User: The target is a bacterial thioesterase domain-containing protein: MSQLTVEELQQLLREQFSQCDVVLEKIGLRWARVRVPIKEQHLRPGGTVSGPTMMTLADTATYLAILAEIGPVVLAVTTNLTINFMRKPASNRDVIGEAQLLKLGRRLAVAEVRIYSEGESGLVAHATCTYSIPPH

The starting nanobody, numbered sequentially along its chain, is: QVQLQESGGGLVQAGGSLRLSCAASERLGDDWAGGWYRQAPGKEREFVATIFPGDRTIYADSVKGRFTISRDNAKNTVYLQMNSLKPEDTAVYYCAAWVREDYYTRKYWGQGTQVTVSS

Predicted structure:
């Protein structure tokens, strides 16, 4: 039971994160799927998707999953992001992230984010993201 | 229990304007958000506009530039100014409010008000 629709969250990304190329595809129960359509700016020398691109993807996916659950009146902020780069991402495919909230409590939200190249089955990265939820 | 009451709907010619109001039955506090949705016959309810705490706003692409959401904290009221109305805007308009309760948010709905835009 999402507090906000996919369209609302997409408009929020466009308005509040104008430098962020992350696109929201789907919201589920404590879960979000996002994509970065890969452009030259996302590539490092050698032509593979950069670490910072994947870190932004993970953080954004987590934020959207949290906001969909707790609504537009809470200002959650990232307090930790840990990422393991496990496999070279494809240079010619979009990057997909799926955030799953592992904990959504009064003060703390924790997600794991699985990151992979579109159309490929193996993970290119795995992240854990922690958000602080301010007291009311 | 918060109750929301819409007003301001009605019949208007294409190109015209209407202003919808949605008043809450009690104080909503400092940290609340307001929104408008609409539902045309045979269609699913769709997002129109949302105003967040701090008065940041978002709009559906179909209404951006024509509709303006605003609010008055002192009156616990959210508004929708609808300009350049089109027949496609014909729908029942529902207001919503999100009120923070502890560490989760409660969403309230109004009863709806009919807006009809004639050609």
């Amino acid at each position: 039971m999402s507090q906000l629709t996919v369209e609302e969250l997409q408009q929020l990304l466009r308005e509040q994160f104008s430098q962020c190329d992350v696109v929201l595809e789907k919201i589920g129960l404590r879960w979000a799927r996002v994509r970065v359509p890969i452009k030259e700016q996302h590539l490092r020398p050698g032509g593979t998707v950069s670490g910072p691109t994947m870190m932004t993807l993970a953080d954004t996916a987590t934020y959207l999953a949290i906001l969909a659950e707790i609504g537009p009146v809470v200002l959650a902020v990232t307090t930790n992001l840990t990422i393991n780069f496990m496999r070279k991402p494809a240079s010619n495919r979009d990057v997909i992230g799926e955030a799953q909230l592992l904990k959504l409590g009064r003060r703390l939200a924790v997600a794991e984010v699985r990151i992979y190249s579109e159309g490929e089955s193996g993970l290119v990265a795995h992240a854990t993201c922690t958000y602080s939820i301010p007291p009311h | 229990q918060v109750q929301l009451q819409e007003s301001g709907g009605g019949l208007v010619q294409a190109g015209g304007s209407l202003r919808l109001s949605c008043a809450a039955s009690e104080r909503l506090g400092d940290d609340w958000a307001g929104g408008w949705y609409r539902q045309a016959p045979g269609k699913e309810r769709e997002f129109v506009a949302t105003i967040f705490p701090g008065d940041r706003t978002i709009y559906a692409d179909s209404v951006k530039g024509r509709f303006t959401i605003s609010r008055d904290n002192a009156k616990n009221t959210v508004y929708l100014q609808m300009n350049s109305l089109k027949p496609e805007d014909t729908a029942v308009y529902y207001c919503a409010a999100w009120v923070r309760e502890d560490y989760y948010t409660r969403k309230y709905w109004g009863q709806g008000t009919q807006v009809t835009v004639s050609s």

Reply: None of these binders has been made or tested; their structures and binding effects are predictions.

User: What does Trp98Tyr do in the binder's CDR3?

Reply: It gives a predicted loss. Trp98 hydrogen-bonds to the side chain and backbone of target Gln3 and lies against target Leu4 and Pro72. With tyrosine, the binder cannot be placed reliably, which suggests that the smaller ring cannot replace the indole's mix of broad surface and polar contact.

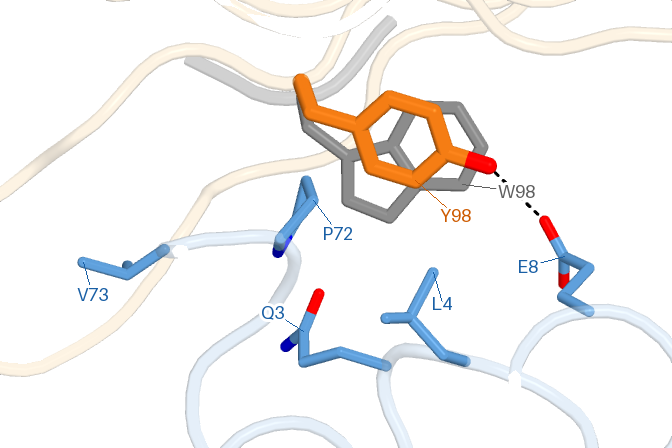
Trp98Tyr is shown with the old side chain in gray, the new one in orange, and target Gln3, Leu4, Glu8, Pro72 and Val73 in blue. Only one of the repeated predictions is pictured each time, with dashes for its possible hydrogen bonds; the discussion ignores those that don't recur across predictions.

User: How about Tyr59Leu in CDR2?

Reply: Predicted binding is about the same, so the parent sequence stays. Tyr59 only grazes target Gln11, while leucine hydrogen-bonds to it through the backbone. Binder Thr50 gains contact with target Pro72, but binder Ile58 loses target Gln11.

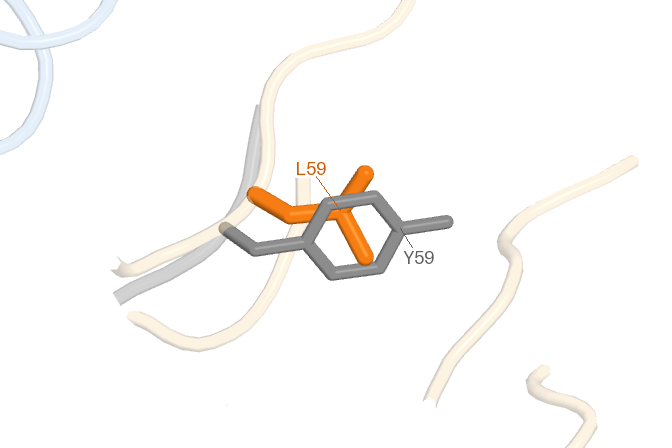
Tyr59Leu is shown with no target residue near enough to draw.

User: And Thr50Arg, also in CDR2?

Reply: The predicted loss is large. Thr50 hydrogen-bonds to target Glu8, and the arginine variant has no dependable binding geometry. Although its charge complements glutamate, arginine is probably too long for this space.

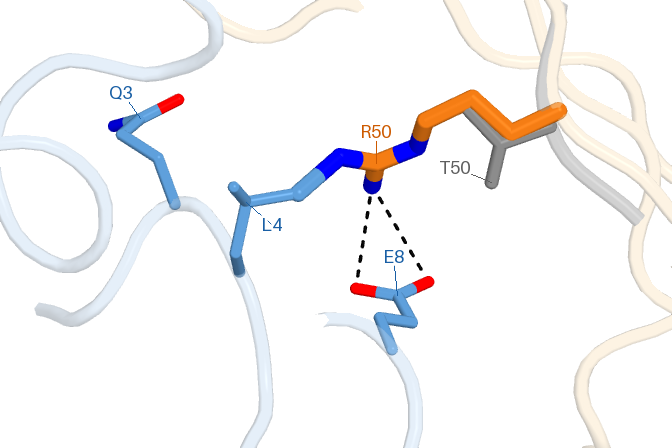
Thr50Arg appears with target Gln3, Leu4 and Glu8.

User: What comes of Asp31Ile in CDR1?

Reply: The prediction hardly moves, and the change is not kept. Asp31 only brushes target Val73, and isoleucine makes no lasting contact. Binder Thr105 loses its backbone hydrogen bond to target Gln3 at no evident cost.

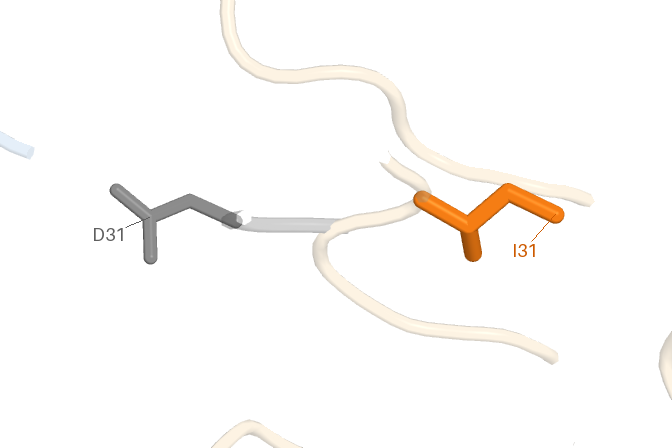
Asp31Ile is shown with the old binder laid onto the new pose and no target residue near enough to draw.

User: What about Tyr104Arg in CDR3?

Reply: This trial brings a predicted gain and becomes the parent sequence. Tyr104 has no stable target contact, while arginine sits near the like charge of target Arg30. Binder Asp61 gains a backbone hydrogen bond to target Glu7, though their negative charges come close. Binder Ala33 loses contact with target Pro72, and binder Lys64 loses its salt bridge to target Glu15. These contacts do not explain the gain.

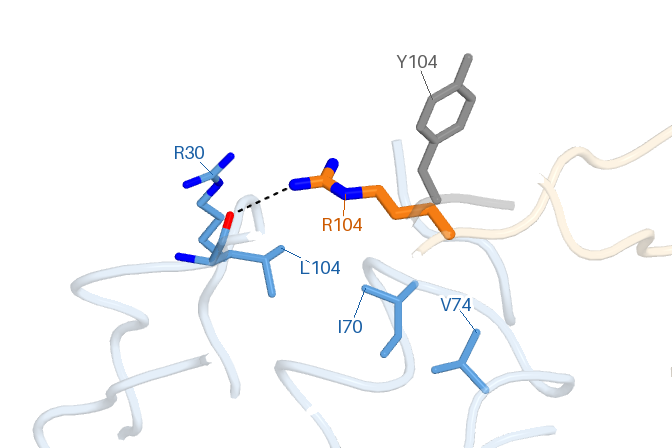
Tyr104Arg appears with target Arg30, Ile70, Val74 and Leu104.

User: How does Arg100Val fare in the same loop?

Reply: It registers a predicted loss. Arg100 rests against target Val73, Val74 and His136 and hydrogen-bonds to the backbone of target Pro134. Valine still meets Val73 and His136, but gives up Val74 and the hydrogen bond, so reach and a polar tip probably matter.

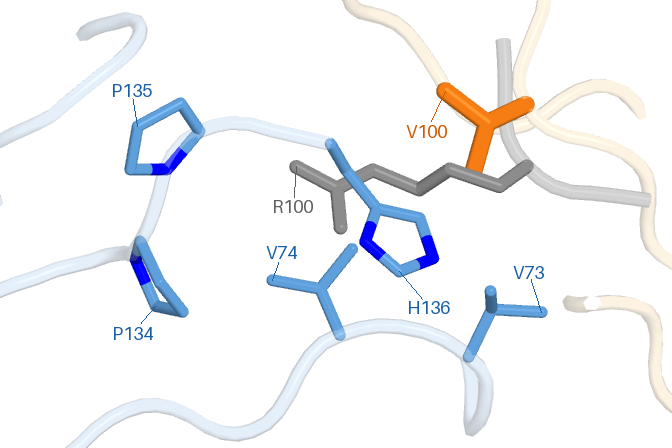
Arg100Val appears with target Val73, Val74, Pro134 and His136.

User: What happens with Ala33Trp in CDR1?

Reply: A loss is predicted. Alanine skims target Pro72 and Val73, whereas tryptophan presses on both and hydrogen-bonds to the Pro72 backbone. However, binder Pro53 loses target Val73 and binder Arg100 loses target Val74. The bulky ring seems to make its contacts at its neighbors' expense.

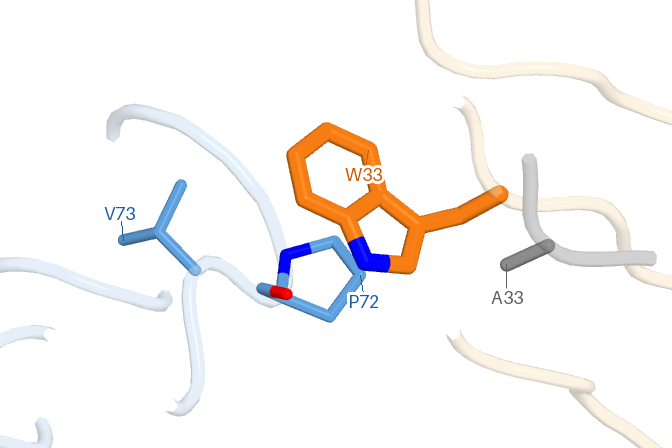
Ala33Trp is drawn beside target Pro72 and Val73.

User: And Arg100Thr in CDR3?

Reply: The result is a predicted loss. Of arginine's target partners, threonine retains only His136. Its hydroxyl does not replace the bond to the target Pro134 backbone, suggesting that polarity without length is insufficient.

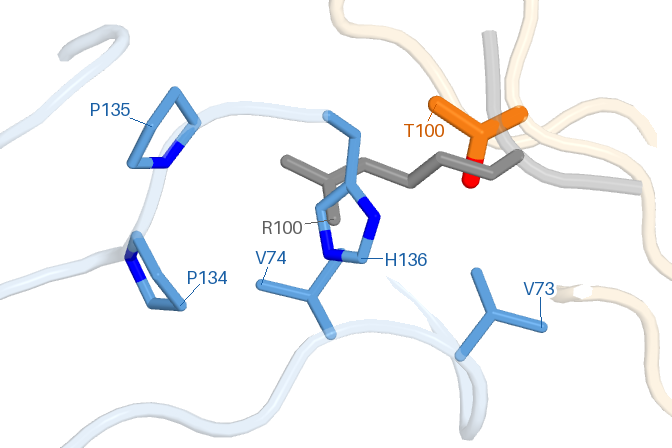
Arg100Thr is drawn beside target Val73, Val74, Pro134 and His136.

User: What does Phe52Val do in CDR2?

Reply: It leads to a predicted loss. The phenyl ring spans Leu12 in a target helix and Pro72 in a target loop. Valine reaches only Pro72, probably leaving this hydrophobic patch less well covered. Binder Asp61 also loses its salt bridge to target Arg14.

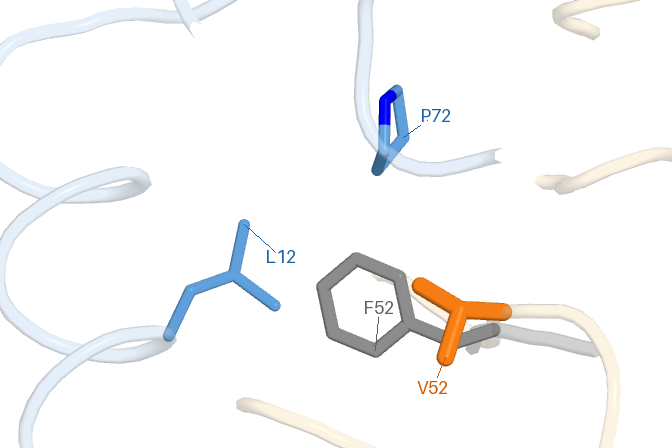
Phe52Val appears with target Leu12 and Pro72.

User: How about Arg100Trp in CDR3?

Reply: Here the predicted loss is large. No reliable complex emerges, so the new contacts are unknown. A rigid indole presumably cannot follow arginine's flexible path past target Val73 and Val74 to the Pro134 backbone.

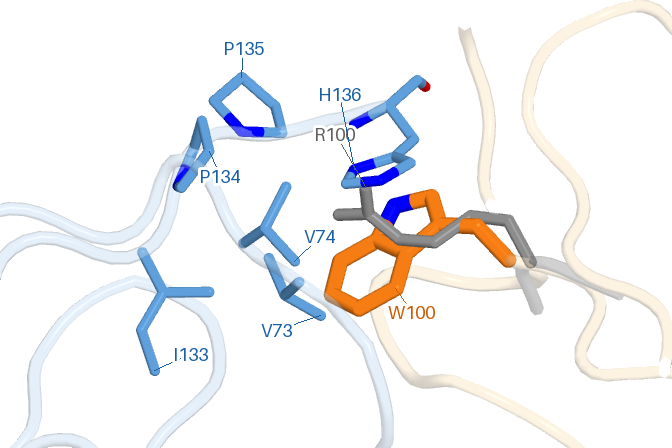
Arg100Trp appears with target Val73, Val74 and Ile133 through His136.

User: What follows from Ile58Leu in CDR2?

Reply: A large predicted loss follows. Isoleucine lies against Glu8, Gln11 and Glu15 of the target helix, and leucine trades Glu8 for Leu12. Binder Phe47 and Asp61 lose contacts with target Glu7, although others form, including a salt bridge from binder Lys64 to target Glu15. Moving the side chain's branch outward may alter how the helix sits, but the contacts alone do not explain so large a drop.

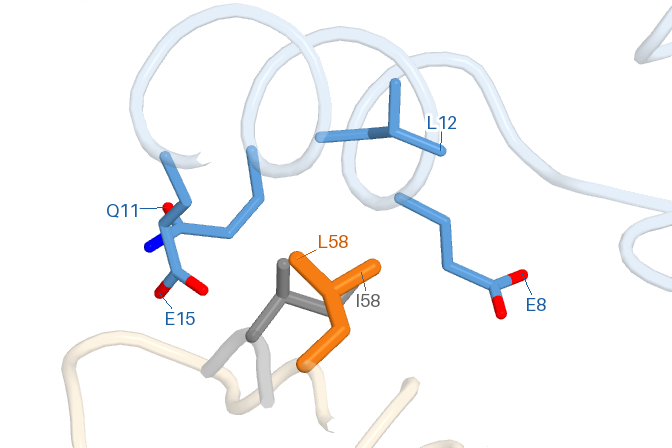
Ile58Leu is drawn beside target Glu8, Gln11, Leu12 and Glu15.

User: And Thr105Asn in CDR3?

Reply: It yields a predicted gain and joins Arg104 in the parent sequence. Both residues hydrogen-bond to target Gln3 and the backbone of target Ile70. Asparagine adds a backbone-to-backbone bond with Ile70 and leans on target Gly71 instead of Val73. Binder Tyr103 now meets target Ile70 and Ile133, and binder Phe52 meets target Val74, suggesting a better-seated loop.

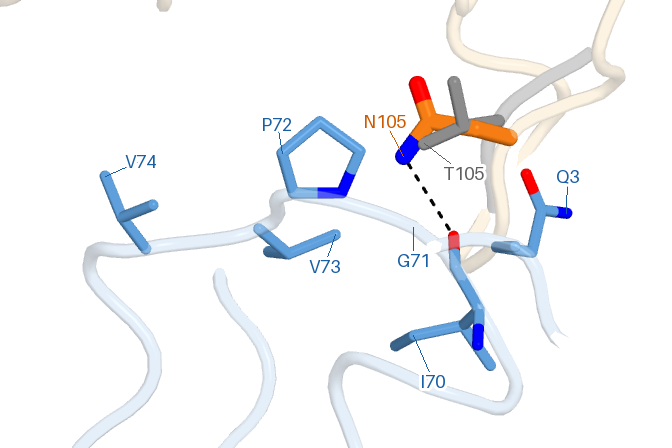
Thr105Asn appears with target Gln3 and Ile70 through Val74.

User: What about Ile58Val in CDR2?

Reply: A gain is predicted, and this change also enters the parent sequence. Valine trades target Glu8 for Leu12 while keeping Gln11 and Glu15. Binder Ala33, Thr50 and Arg56 gain close contact with target Pro72, Glu8 and Glu15, respectively. Leucine touches the same residues as valine, so shape is the likely difference: valine keeps isoleucine's branch at the beta carbon with less bulk.

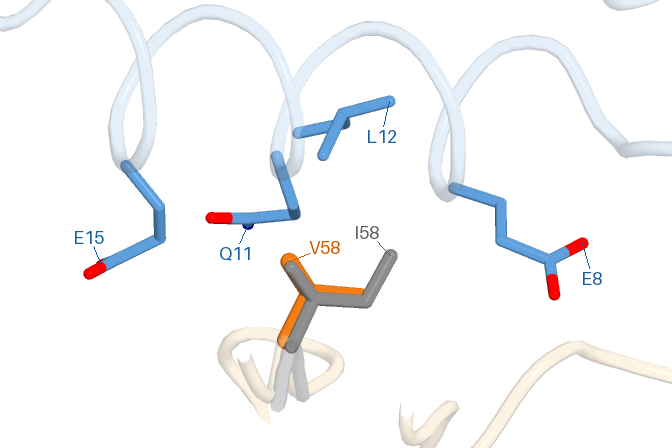
Ile58Val is drawn beside target Glu8, Gln11, Leu12 and Glu15.

User: How does Ala33Ile fare in CDR1?

Reply: It suffers a large predicted loss. Ala33 now sits against target Pro72, and with isoleucine the binder's placement becomes uncertain. Together with the tryptophan trial, this suggests there is little room for more than a methyl group.

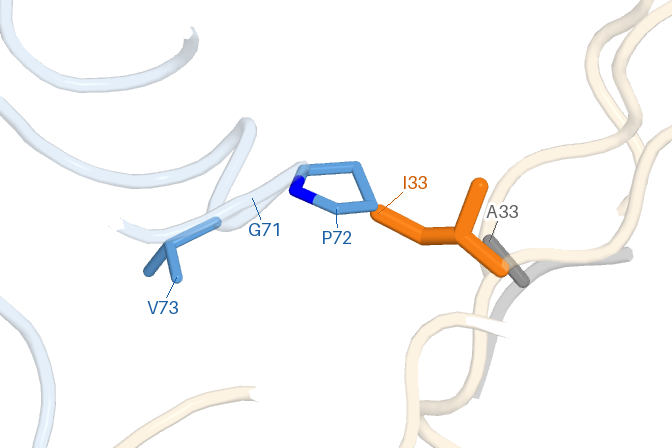
Ala33Ile is laid onto the earlier design's pose, with target Gly71, Pro72 and Val73.

User: What does Tyr59Phe do in CDR2?

Reply: It is essentially neutral in the prediction, so tyrosine stays. Both residues hydrogen-bond to target Gln11 through their backbone, which may be why neither this change nor leucine matters much.

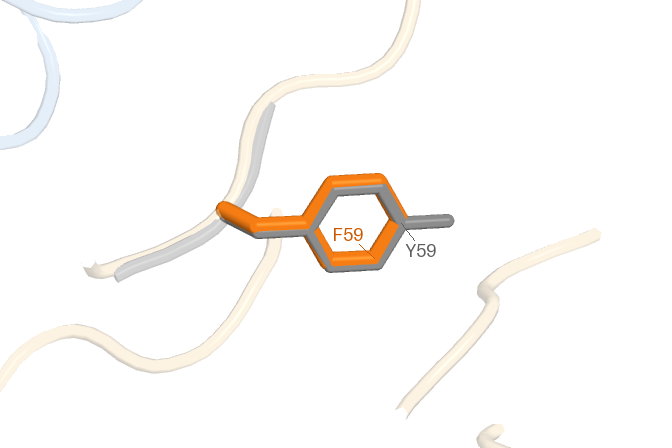
Tyr59Phe is shown with no target residue near enough to draw.

User: And Asp102Glu in CDR3?

Reply: That produces a large predicted loss. Asp102 lies against target Arg106 and forms a salt bridge with it, while glutamate only grazes target Arg106 and His136. Binder Ala33, Arg56 and Val58 also lose close contact with target Pro72, Glu15 and Leu12, respectively. The charge is unchanged, so the extra methylene probably spoils the geometry.

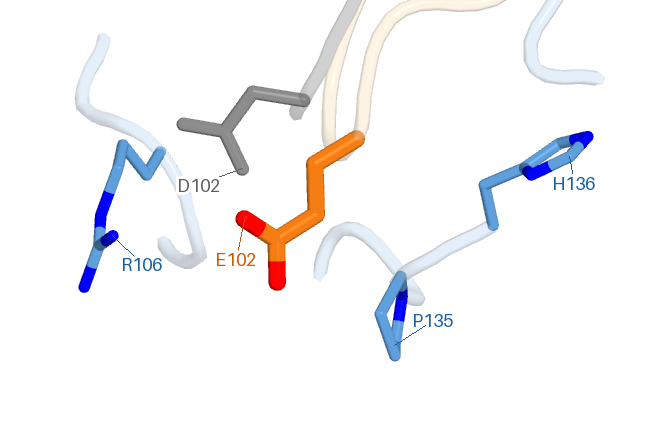
Asp102Glu appears with target Arg106, Pro135 and His136.

User: Which design is best overall?

Reply: Ile58Val/Tyr104Arg/Thr105Asn, with a large predicted gain over the start and a confidently modelled interface. Its sequence is: QVQLQESGGGLVQAGGSLRLSCAASERLGDDWAGGWYRQAPGKEREFVATIFPGDRTVYADSVKGRFTISRDNAKNTVYLQMNSLKPEDTAVYYCAAWVREDYRNRKYWGQGTQVTVSS

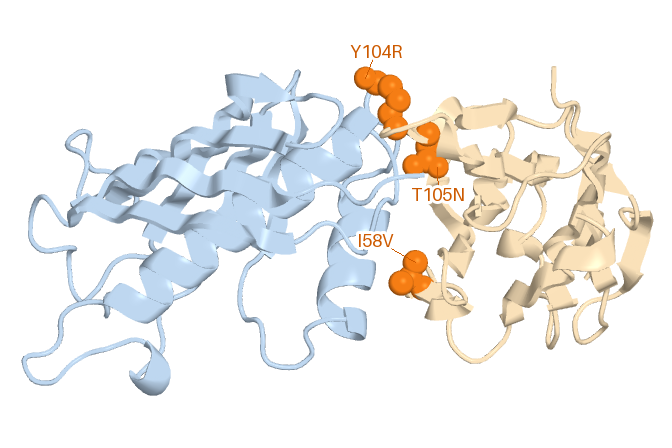
The whole final complex shows the target in pale blue, the binder in pale orange, and the side chains that differ from the start as orange spheres.

User: What does this target want from a binder?

Reply: Along the target helix, the predictions favor compact binder residues: Thr50 to hydrogen-bond with target Glu8, and beta-branched Val58 against target Gln11, Leu12 and Glu15. Around target Pro72, they favor the binder's aromatic Phe52 and Trp98, with a tiny Ala33.

In CDR3, they favor a long, flexible Arg100 reaching the target Pro134 backbone, a short acidic Asp102 pairing with target Arg106, and Asn105 bonding to the target Ile70 backbone. Binder Arg104 is also preferred; in the final design it touches target Ile70 and bonds to the target Glu69 backbone.

The predictions disfavor bulk at binder positions 33 and 50, smaller side chains at 52 and 98, and short or rigid ones at 100, while positions 31 and 59 tolerate the changes tried. Even Ile58Leu and Asp102Glu bring large predicted losses, so similar chemistry appears to be no substitute for matching shape and length.